Interviewer: This site on the DUF4258 domain-containing protein mixes exposed hydrophobic side chains with acidic ones. How does an antibody cover the greasy patches while giving polar partners to the charges it takes out of water?

The target is: MGEYLAPHAKEFLFSKHYQEDKDIDTELTINCIYTGKRMLDEEPNKFKSRKKYRCGELIVVYREYGDYYFVITAFWNIRGDKR

The starting Fv is: VH: QVQLVQSGAEVKKPGSSVKVSCKASGYTITDDIINWVRQAPGQGLEYLGIILILEDFTNYNEKFKGRVTITADKSTSTAYMELSSLRSEDTAVYYCARRNILGTGGGLSPDVWGQGTMVTVSS VL: DVVMTQSPLSLPVTLGQPASISCRSSQSFEGIYMKFNLYWFQQRPGQSPRRLIYQISNRDSGVPDRFSGSGSGTDFTLKISRVEAEDVGVYYCMQFVDNTGTFGQGTKLEIK

A model of the two together, with the target as the first chain:
Amino acid sequence: MGEYLAPHAKEFLFSKHYQEDKDIDTELTINCIYTGKRMLDEEPNKFKSRKKYRCGELIVVYREYGDYYFVITAFWNIRGDKR
Amino acid sequence: QVQLVQSGAEVKKPGSSVKVSCKASGYTITDDIINWVRQAPGQGLEYLGIILILEDFTNYNEKFKGRVTITADKSTSTAYMELSSLRSEDTAVYYCARRNILGTGGGLSPDVWGQGTMVTVSS
Amino acid sequence: DVVMTQSPLSLPVTLGQPASISCRSSQSFEGIYMKFNLYWFQQRPGQSPRRLIYQISNRDSGVPDRFSGSGSGTDFTLKISRVEAEDVGVYYCMQFVDNTGTFGQGTKLEIK
């Protein structure tokens, strides 16, 4: 039985890079982590989640630790272009 | 078992710098968030900043930005806080405190505290 | 800018009686993010701080069950059901938000 446990409610740390990007609503970032499509990365504990919203698809890159997520970056993927 | 041991008390002149060490005993700090918090005599607790060692990520309290540098040496399991351009108002006990990133049931706040380092800034 | 305001700042209590300490945040942090970031610390005279309560209401290991935390929104409370001599010290609430912690001013609990 392969199990993916849904993300549990955790606290958050945000990288400097994430904090400097004022175009990202942190509530959407959190929503994307909890409810978006989660994909594995080659690095340990590193994940990418994506979810479509009215203004585009939000992509969040983060690590998952015991009691928190560390948000590395988030960006809008509108037409395959990005900032 | 898990302990943070800080360097000894220091007396400094205004305008100088101090570097306080915080050595982990009984484990390595690679998987820690190290918090630095100070307490002026008769006053409350105040954050200086944090380091998430595995990510080499630091965040500083805006009040101290430009004067505080937090670093870690994984090979010696020691974290450091350096405060520059010291003023008499910087007289305080400086604490390091840790939270293990792999632990559950505690959130982000530190759960093990060092014994504190008194830094006295006087002419 | 988050400000944490504790009340009272000085709390003289008769041994064996209950004590209650309030903590108010300047901003509402409703939601899963905010509810998990409120903590209580105890600092006995001459000692380093000790975490008592994490994430509003969870007692840390070794904390007696006479300590309880509660609250939501902007208003939080630490209660001691029956004060003992060893409870003398200063109690701090703290929120961890935006990569940093913000402490309240502290409440000094004394035996009257």
């Amino acid at each position: 039985m392969g199990e993916y446990l849904a993300p549990h409610a955790k606290e958050f740390l945000f990288s400097k890079h994430y904090q400097e990007d004022k175009d990202i609503d942190t509530e959407l970032t959190i929503n994307c982590i909890y409810t978006g499509k989660r994909m594995l990365d080659e690095e340990p504990n590193k994940f990418k989640s994506r979810k479509k919203y009215r203004c585009g698809e939000l992509i969040v890159v983060y690590r998952e630790y015991g009691d928190y997520y560390f948000v590395i970056t988030a960006f809008w993927n509108i037409r395959g272009d990005k900032r | 078992q898990v302990q943070l041991v800080q360097s000894g008390a220091e007396v400094k002149k205004p305008g100088s710098s101090v570097k306080v060490s915080c050595k982990a005993s009984g484990y390595t700090i690679t998987d820690d968030i190290i918090n630095w918090v100070r307490q002026a005599p008769g006053q409350g607790l105040e954050y200086l900043g944090i380091i998430l060692i595995l990510e080499d990520f630091t965040n500083y309290n805006e009040k101290f930005k430009g004067r505080v540098t937090i670093t870690a040496d994984k090979s010696t399991s020691t974290a450091y806080m350096e405060l520059s351009s010291l003023r008499s108002e910087d007289t305080a006990v400086y604490y390091c405190a840790r939270r293990n990133i792999l632990g559950t049931g505690g959130g982000l706040s530190p759960d093990v505290w060092g014994q504190g380092t008194m830094v006295t800034v006087s002419s | 800018d988050v400000v944490m305001t504790q009340s009272p700042l000085s709390l003289p209590v008769t041994l064996g009686q209950p004590a209650s300490i309030s903590c108010r945040s300047s901003q509402s942090f409703e939601g899963i993010y905010m509810k998990f970031n409120l903590y209580w610390f105890q600092q006995r005279p001459g000692q380093s701080p000790r975490r008592l309560i994490y994430q509003i209401s969870n007692r840390d290991s070794g904390v007696p069950d006479r300590f309880s935390g509660s609250g939501s929104g902007t208003d939080f409370t630490l209660k001691i059901s029956r004060v003992e001599a060893e409870d003398v010290g200063v109690y701090y609430c703290m929120q961890f938000v935006d990569n940093t912690g913000t402490f309240g001013q502290g409440t000094k609990l004394e035996i009257k």

Designer: We can compare each variant with its parent, the best design so far. All structures and binding effects here are computed, not measured. HC and LC mark the antibody's heavy and light chains, and numbering is sequential along each chain.

Interviewer: What happens with HC L52I, N59S and L108F together?

Designer: Predicted affinity is lower. HC L108 lies against target E11, L13 and Y68, whereas phenylalanine misses Y68. HC 52 also gives up Y68, for L13, and HC 59 loses a faint contact with target Q19. Poorer coverage of that tyrosine may be the cost, though no swap is isolated. The parent stays.

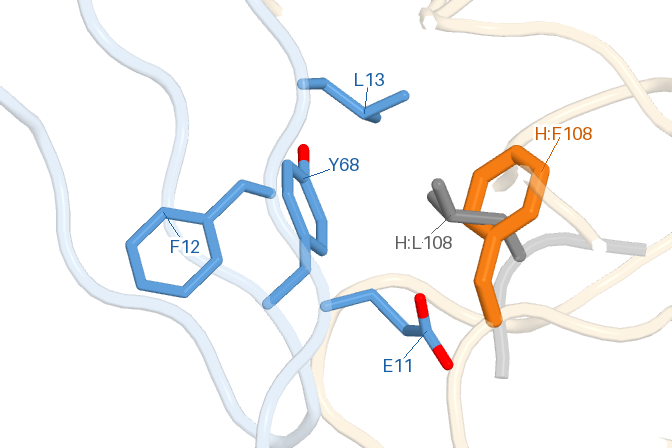
HC L108F near target E11, L13 and Y68, with the old side chain gray, the new one orange and target residues blue. Throughout, dashed lines are the polar contacts of just the one model drawn; only those that persist from model to model count as bonds in the text.

Interviewer: And HC L102W?

Designer: It is expected to enhance affinity, and we keep it. Leucine only grazes target G66, while tryptophan rests against target N45 and Y65. Although HC L54 and LC I32 lose some packing, the broad indole probably pays off by reaching loop surface that leucine leaves uncovered.

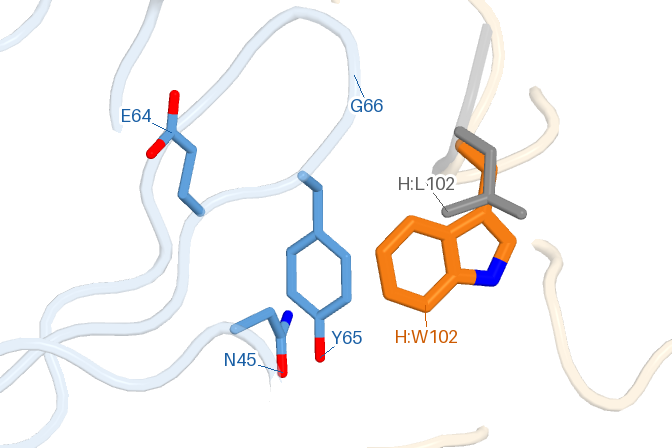
HC L102W beside target N45, Y65 and G66.

Interviewer: What about the same side chain in CDR-H2, with HC F57W?

Designer: Predicted affinity is about the same, so phenylalanine stays. Both rings meet target S15 and F70, and tryptophan exchanges target F14 for L13. That looks like an even trade of hydrophobic contacts.

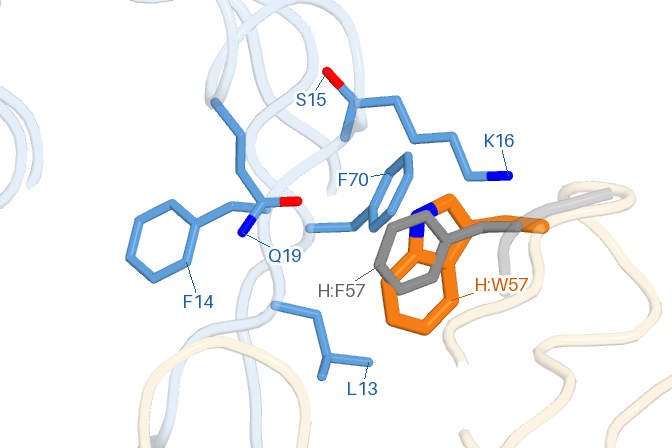
HC F57W among target L13, F14, S15 and F70.

Interviewer: How does HC G107R fare?

Designer: The modelled interface deteriorates sharply, and the swap is dropped. Glycine's backbone hydrogen-bonds to target D67. Arginine forms a salt bridge to that aspartate and contacts target E11, but the backbone bond disappears. I infer that this part of CDR-H3 needs glycine's small size or conformational freedom more than a complementary charge.

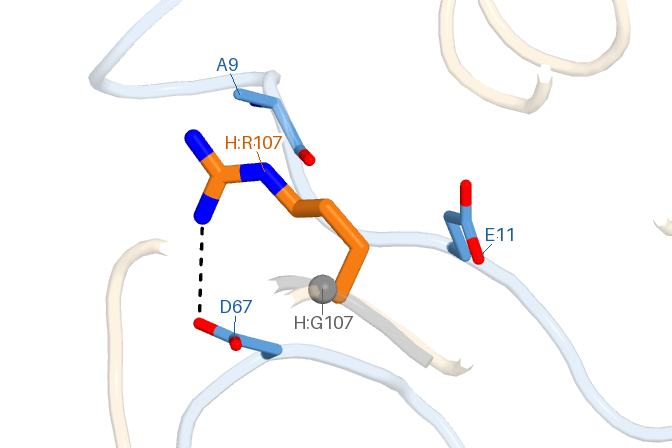
HC G107R with target A9, E11 and D67.

Interviewer: Suppose we combine HC L54P, HC I101V and LC I32S.

Designer: Predicted affinity is higher, and all three enter the parent. LC I32 has no stable partner, whereas serine hydrogen-bonds to E27 on a target helix. HC V101 preserves the packing against target Y65 and Y68 and the backbone bond to G66, while HC 54 skims Y65 either way. The new hydrogen bond is a plausible contributor, but the credit belongs to the set.

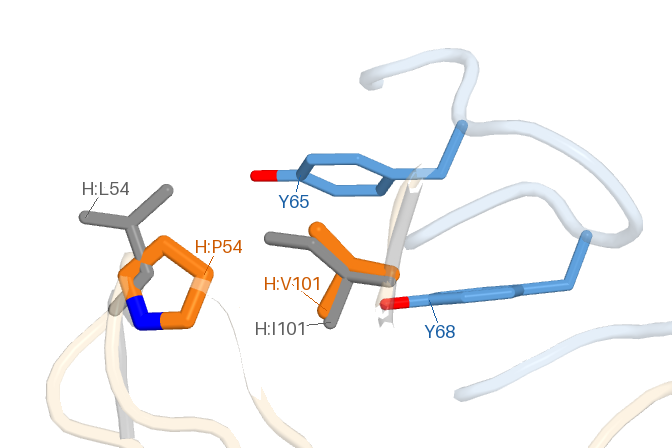
HC I101V and L54P near target Y65 and Y68.

Interviewer: What do HC R99L, HC G107E and LC Q55G do?

Designer: They are expected to reduce affinity greatly, so none is kept. Target D67 loses its salt bridge from HC R99 and its backbone bond from HC G107, and gains a glutamate neighbour that may repel it. Removing the LC Q55 side chain also erases hydrogen bonds to target E11 and the backbone of A9.

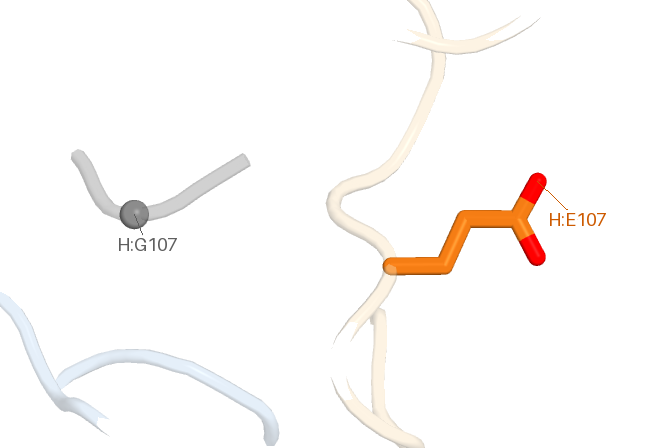
HC G107E, with the parent laid onto the variant's pose.

Interviewer: And HC I33V and V101I with LC F36N?

Designer: The modelled interface deteriorates, so the parent stands. Shortening HC I33 loosens its contact with target Y68, which may matter. HC 101 retains its partners, and LC 36 only brushes target E11 before and after. Their separate effects remain unresolved.

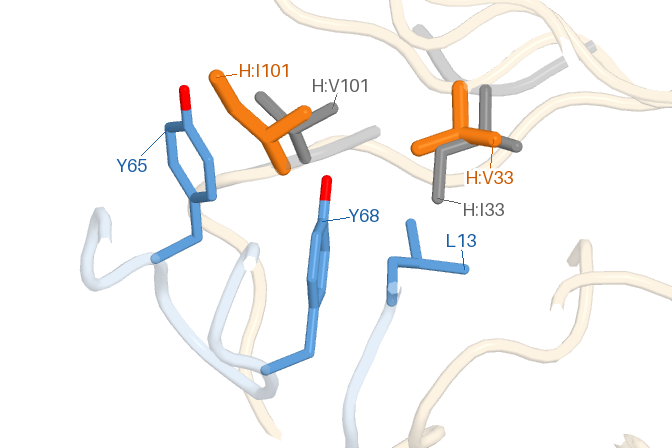
HC V101I and I33V near target L13, Y65 and Y68.

Interviewer: What about LC M34R alone?

Designer: The modelled interface improves, making this the new parent. Methionine sits against target F12, T26 and I30. Arginine keeps F12 and I30 and adds a salt bridge to target E27. It seems suited to this boundary, offering a hydrocarbon stem to the greasy residues and a positive tip to the acid.

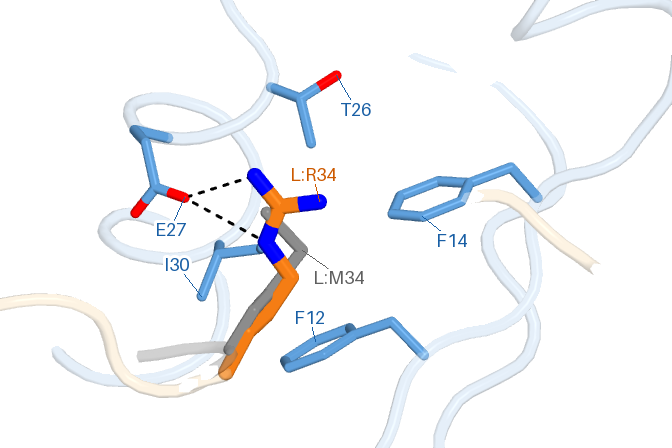
LC M34R among target F12, T26, E27 and I30.

Interviewer: How does HC L52D compare?

Designer: Predicted affinity rises, and aspartate is carried forward. Leucine leans on target F70, while aspartate contacts target L13 and hydrogen-bonds to Y68. Nearby, HC I50 and E55 gain packing too. A short carboxylate can accept a bond from a tyrosine hydroxyl, which probably explains its fit beside these aromatic rings.

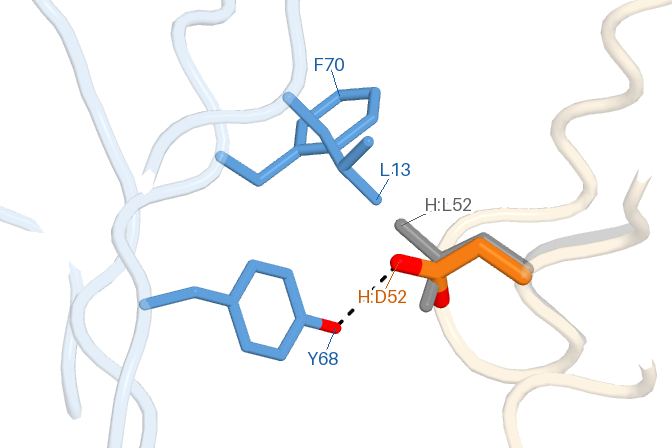
HC L52D with target L13, Y68 and F70.

Interviewer: And HC G105R?

Designer: Predicted affinity hardly moves, so glycine remains. Its backbone bond to target D67 is lost, as is the salt bridge from HC R99, and the new arginine makes only a glancing contact there. The contacts don't explain why those losses are tolerated.

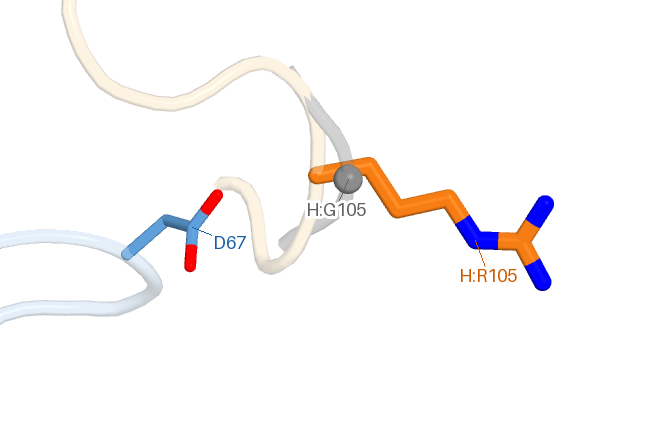
HC G105R beside target D67.

Interviewer: Take HC W102L with LC N58Y and N99W.

Designer: Predicted affinity is much lower, and we discard them. HC 102 gives up its packing against target N45 and Y65. LC 99 still meets target L13 but loses F14, including a hydrogen bond to its backbone. LC Y58 picks up target P7, apparently too little compensation.

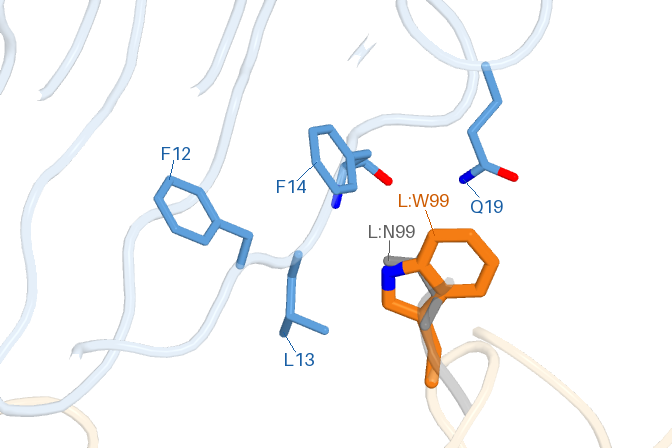
LC N99W near target F12, L13, F14 and Q19.

Interviewer: What follows from HC G103T, HC G106F and LC S32N?

Designer: This set is expected to reduce affinity and is left out. Threonine loses the backbone-to-backbone bond between HC G103 and target D67, although HC F106 retains its own backbone bond to that residue. At LC 32, asparagine fails to reproduce serine's hydrogen bond to target E27. Either loss could contribute.

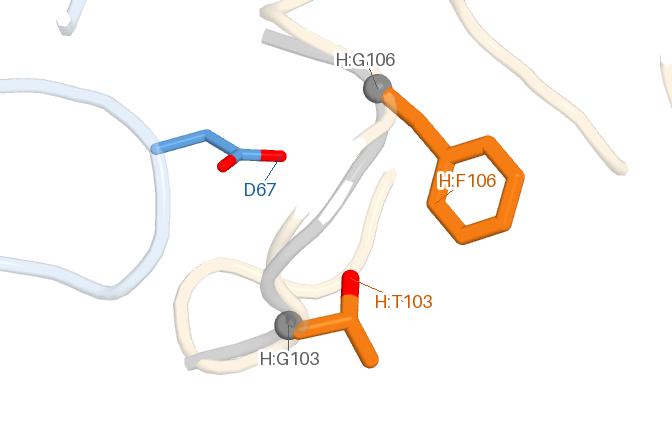
HC G103T and G106F around target D67.

Interviewer: And HC L108D with LC N37D and Y39P?

Designer: Predicted affinity falls steeply, so the parent is retained. This variant cannot be placed reliably on the target, leaving its contacts unknown. In the parent, HC L108 covers target E11, L13 and Y68, LC N37 lies near E11, and LC Y39 hydrogen-bonds to it. New acids might repel that glutamate, and proline removes the hydroxyl and might distort the backbone.

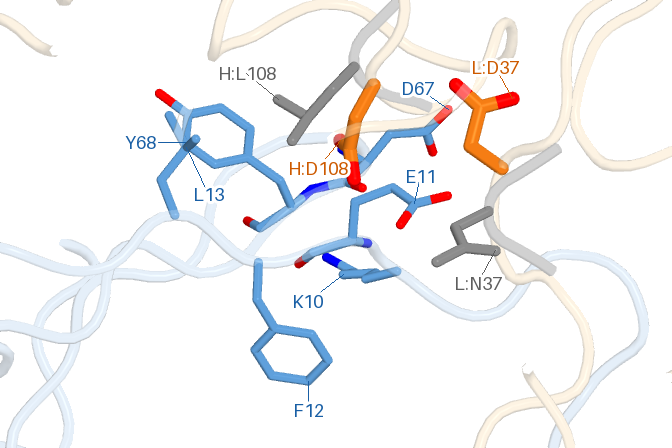
HC L108D and LC N37D laid onto the parent's pose, near target E11, L13, D67 and Y68.

Interviewer: What does LC G31N do?

Designer: The modelled interface is essentially unchanged, and glycine stays. Neither residue makes a lasting contact with the target, so the added amide presumably has little to act on.

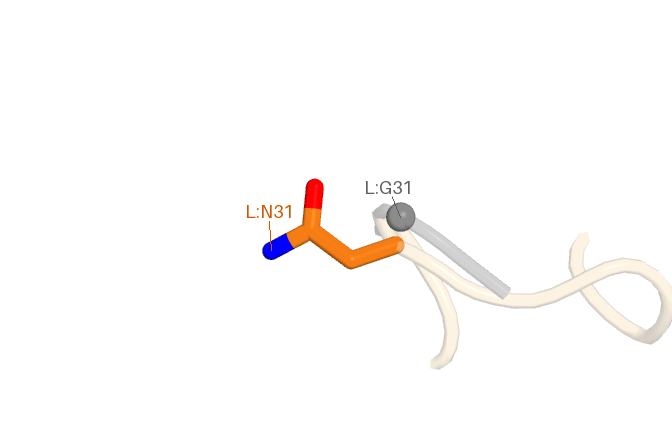
LC G31N, with no target residue close enough to draw.

Interviewer: How about HC F57W, HC G107Y and LC Y39F?

Designer: Together they are expected to reduce affinity substantially, and none is adopted. HC Y107 contacts target E11 but forfeits the backbone bond to D67. LC F39 lacks the hydroxyl that bonds to E11, and LC Q55 loses its bond there too. HC W57 trades target S15 for L13. Since that swap is about neutral alone in an earlier parent, I suspect the other two.

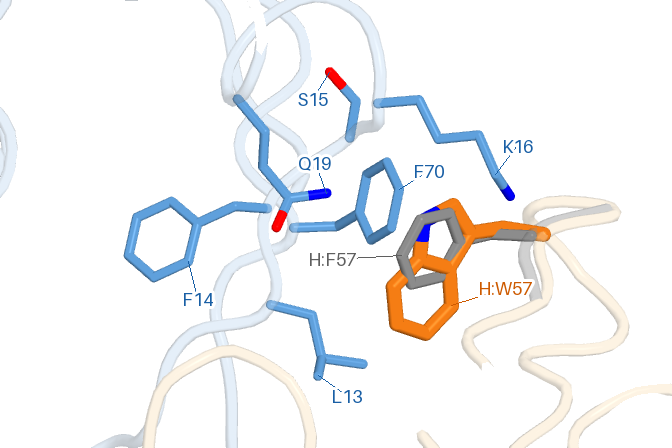
HC F57W near target L13, S15 and F70.

Interviewer: Which design comes out best overall?

Designer: The one carrying HC L52D, L54P, I101V and L102W with LC I32S and M34R. Its predicted affinity is far higher than the start's, and its interface is modelled with confidence.

Its sequence is: VH: QVQLVQSGAEVKKPGSSVKVSCKASGYTITDDIINWVRQAPGQGLEYLGIIDIPEDFTNYNEKFKGRVTITADKSTSTAYMELSSLRSEDTAVYYCARRNVWGTGGGLSPDVWGQGTMVTVSS VL: DVVMTQSPLSLPVTLGQPASISCRSSQSFEGSYRKFNLYWFQQRPGQSPRRLIYQISNRDSGVPDRFSGSGSGTDFTLKISRVEAEDVGVYYCMQFVDNTGTFGQGTKLEIK

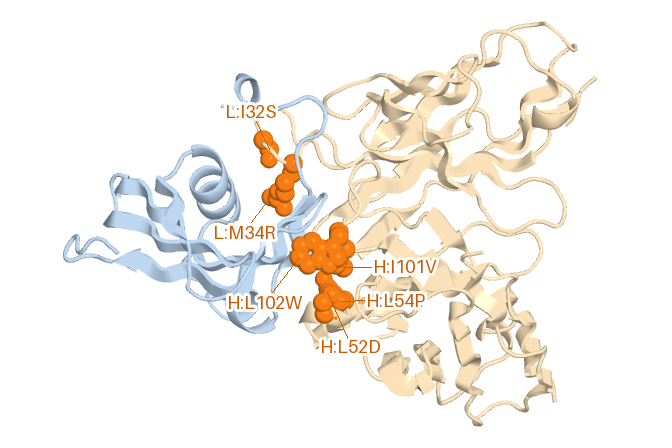
The final complex, with the target pale blue, the binder pale orange and side chains that differ from the start as orange spheres.

Interviewer: So what does this target want from a binder?

Designer: The predictions favor a glycine-rich CDR-H3 that offers its backbone to target D67. Around it they favor tryptophan at HC 102 against target N45 and Y65, and aliphatic side chains at HC 33, 101 and 108 against target Y68. HC D52 gives that tyrosine a polar partner, HC E55 pairs with target R63, and an aromatic ring at HC 57 covers target F70.

On the light chain, they favor LC S32 and R34 facing target E27, hydrogen-bond donors at LC 39 and 55 for target E11, and LC N99 against the backbone of target F14. Support for several of these positions comes only from modelled contacts or combined swaps.

The predictions argue against replacing HC G107, even with a complementary charge. Less directly, they warn against placing acids beside target E11, removing its hydrogen bonds, or thinning the packing around target Y68 without a polar contact in return.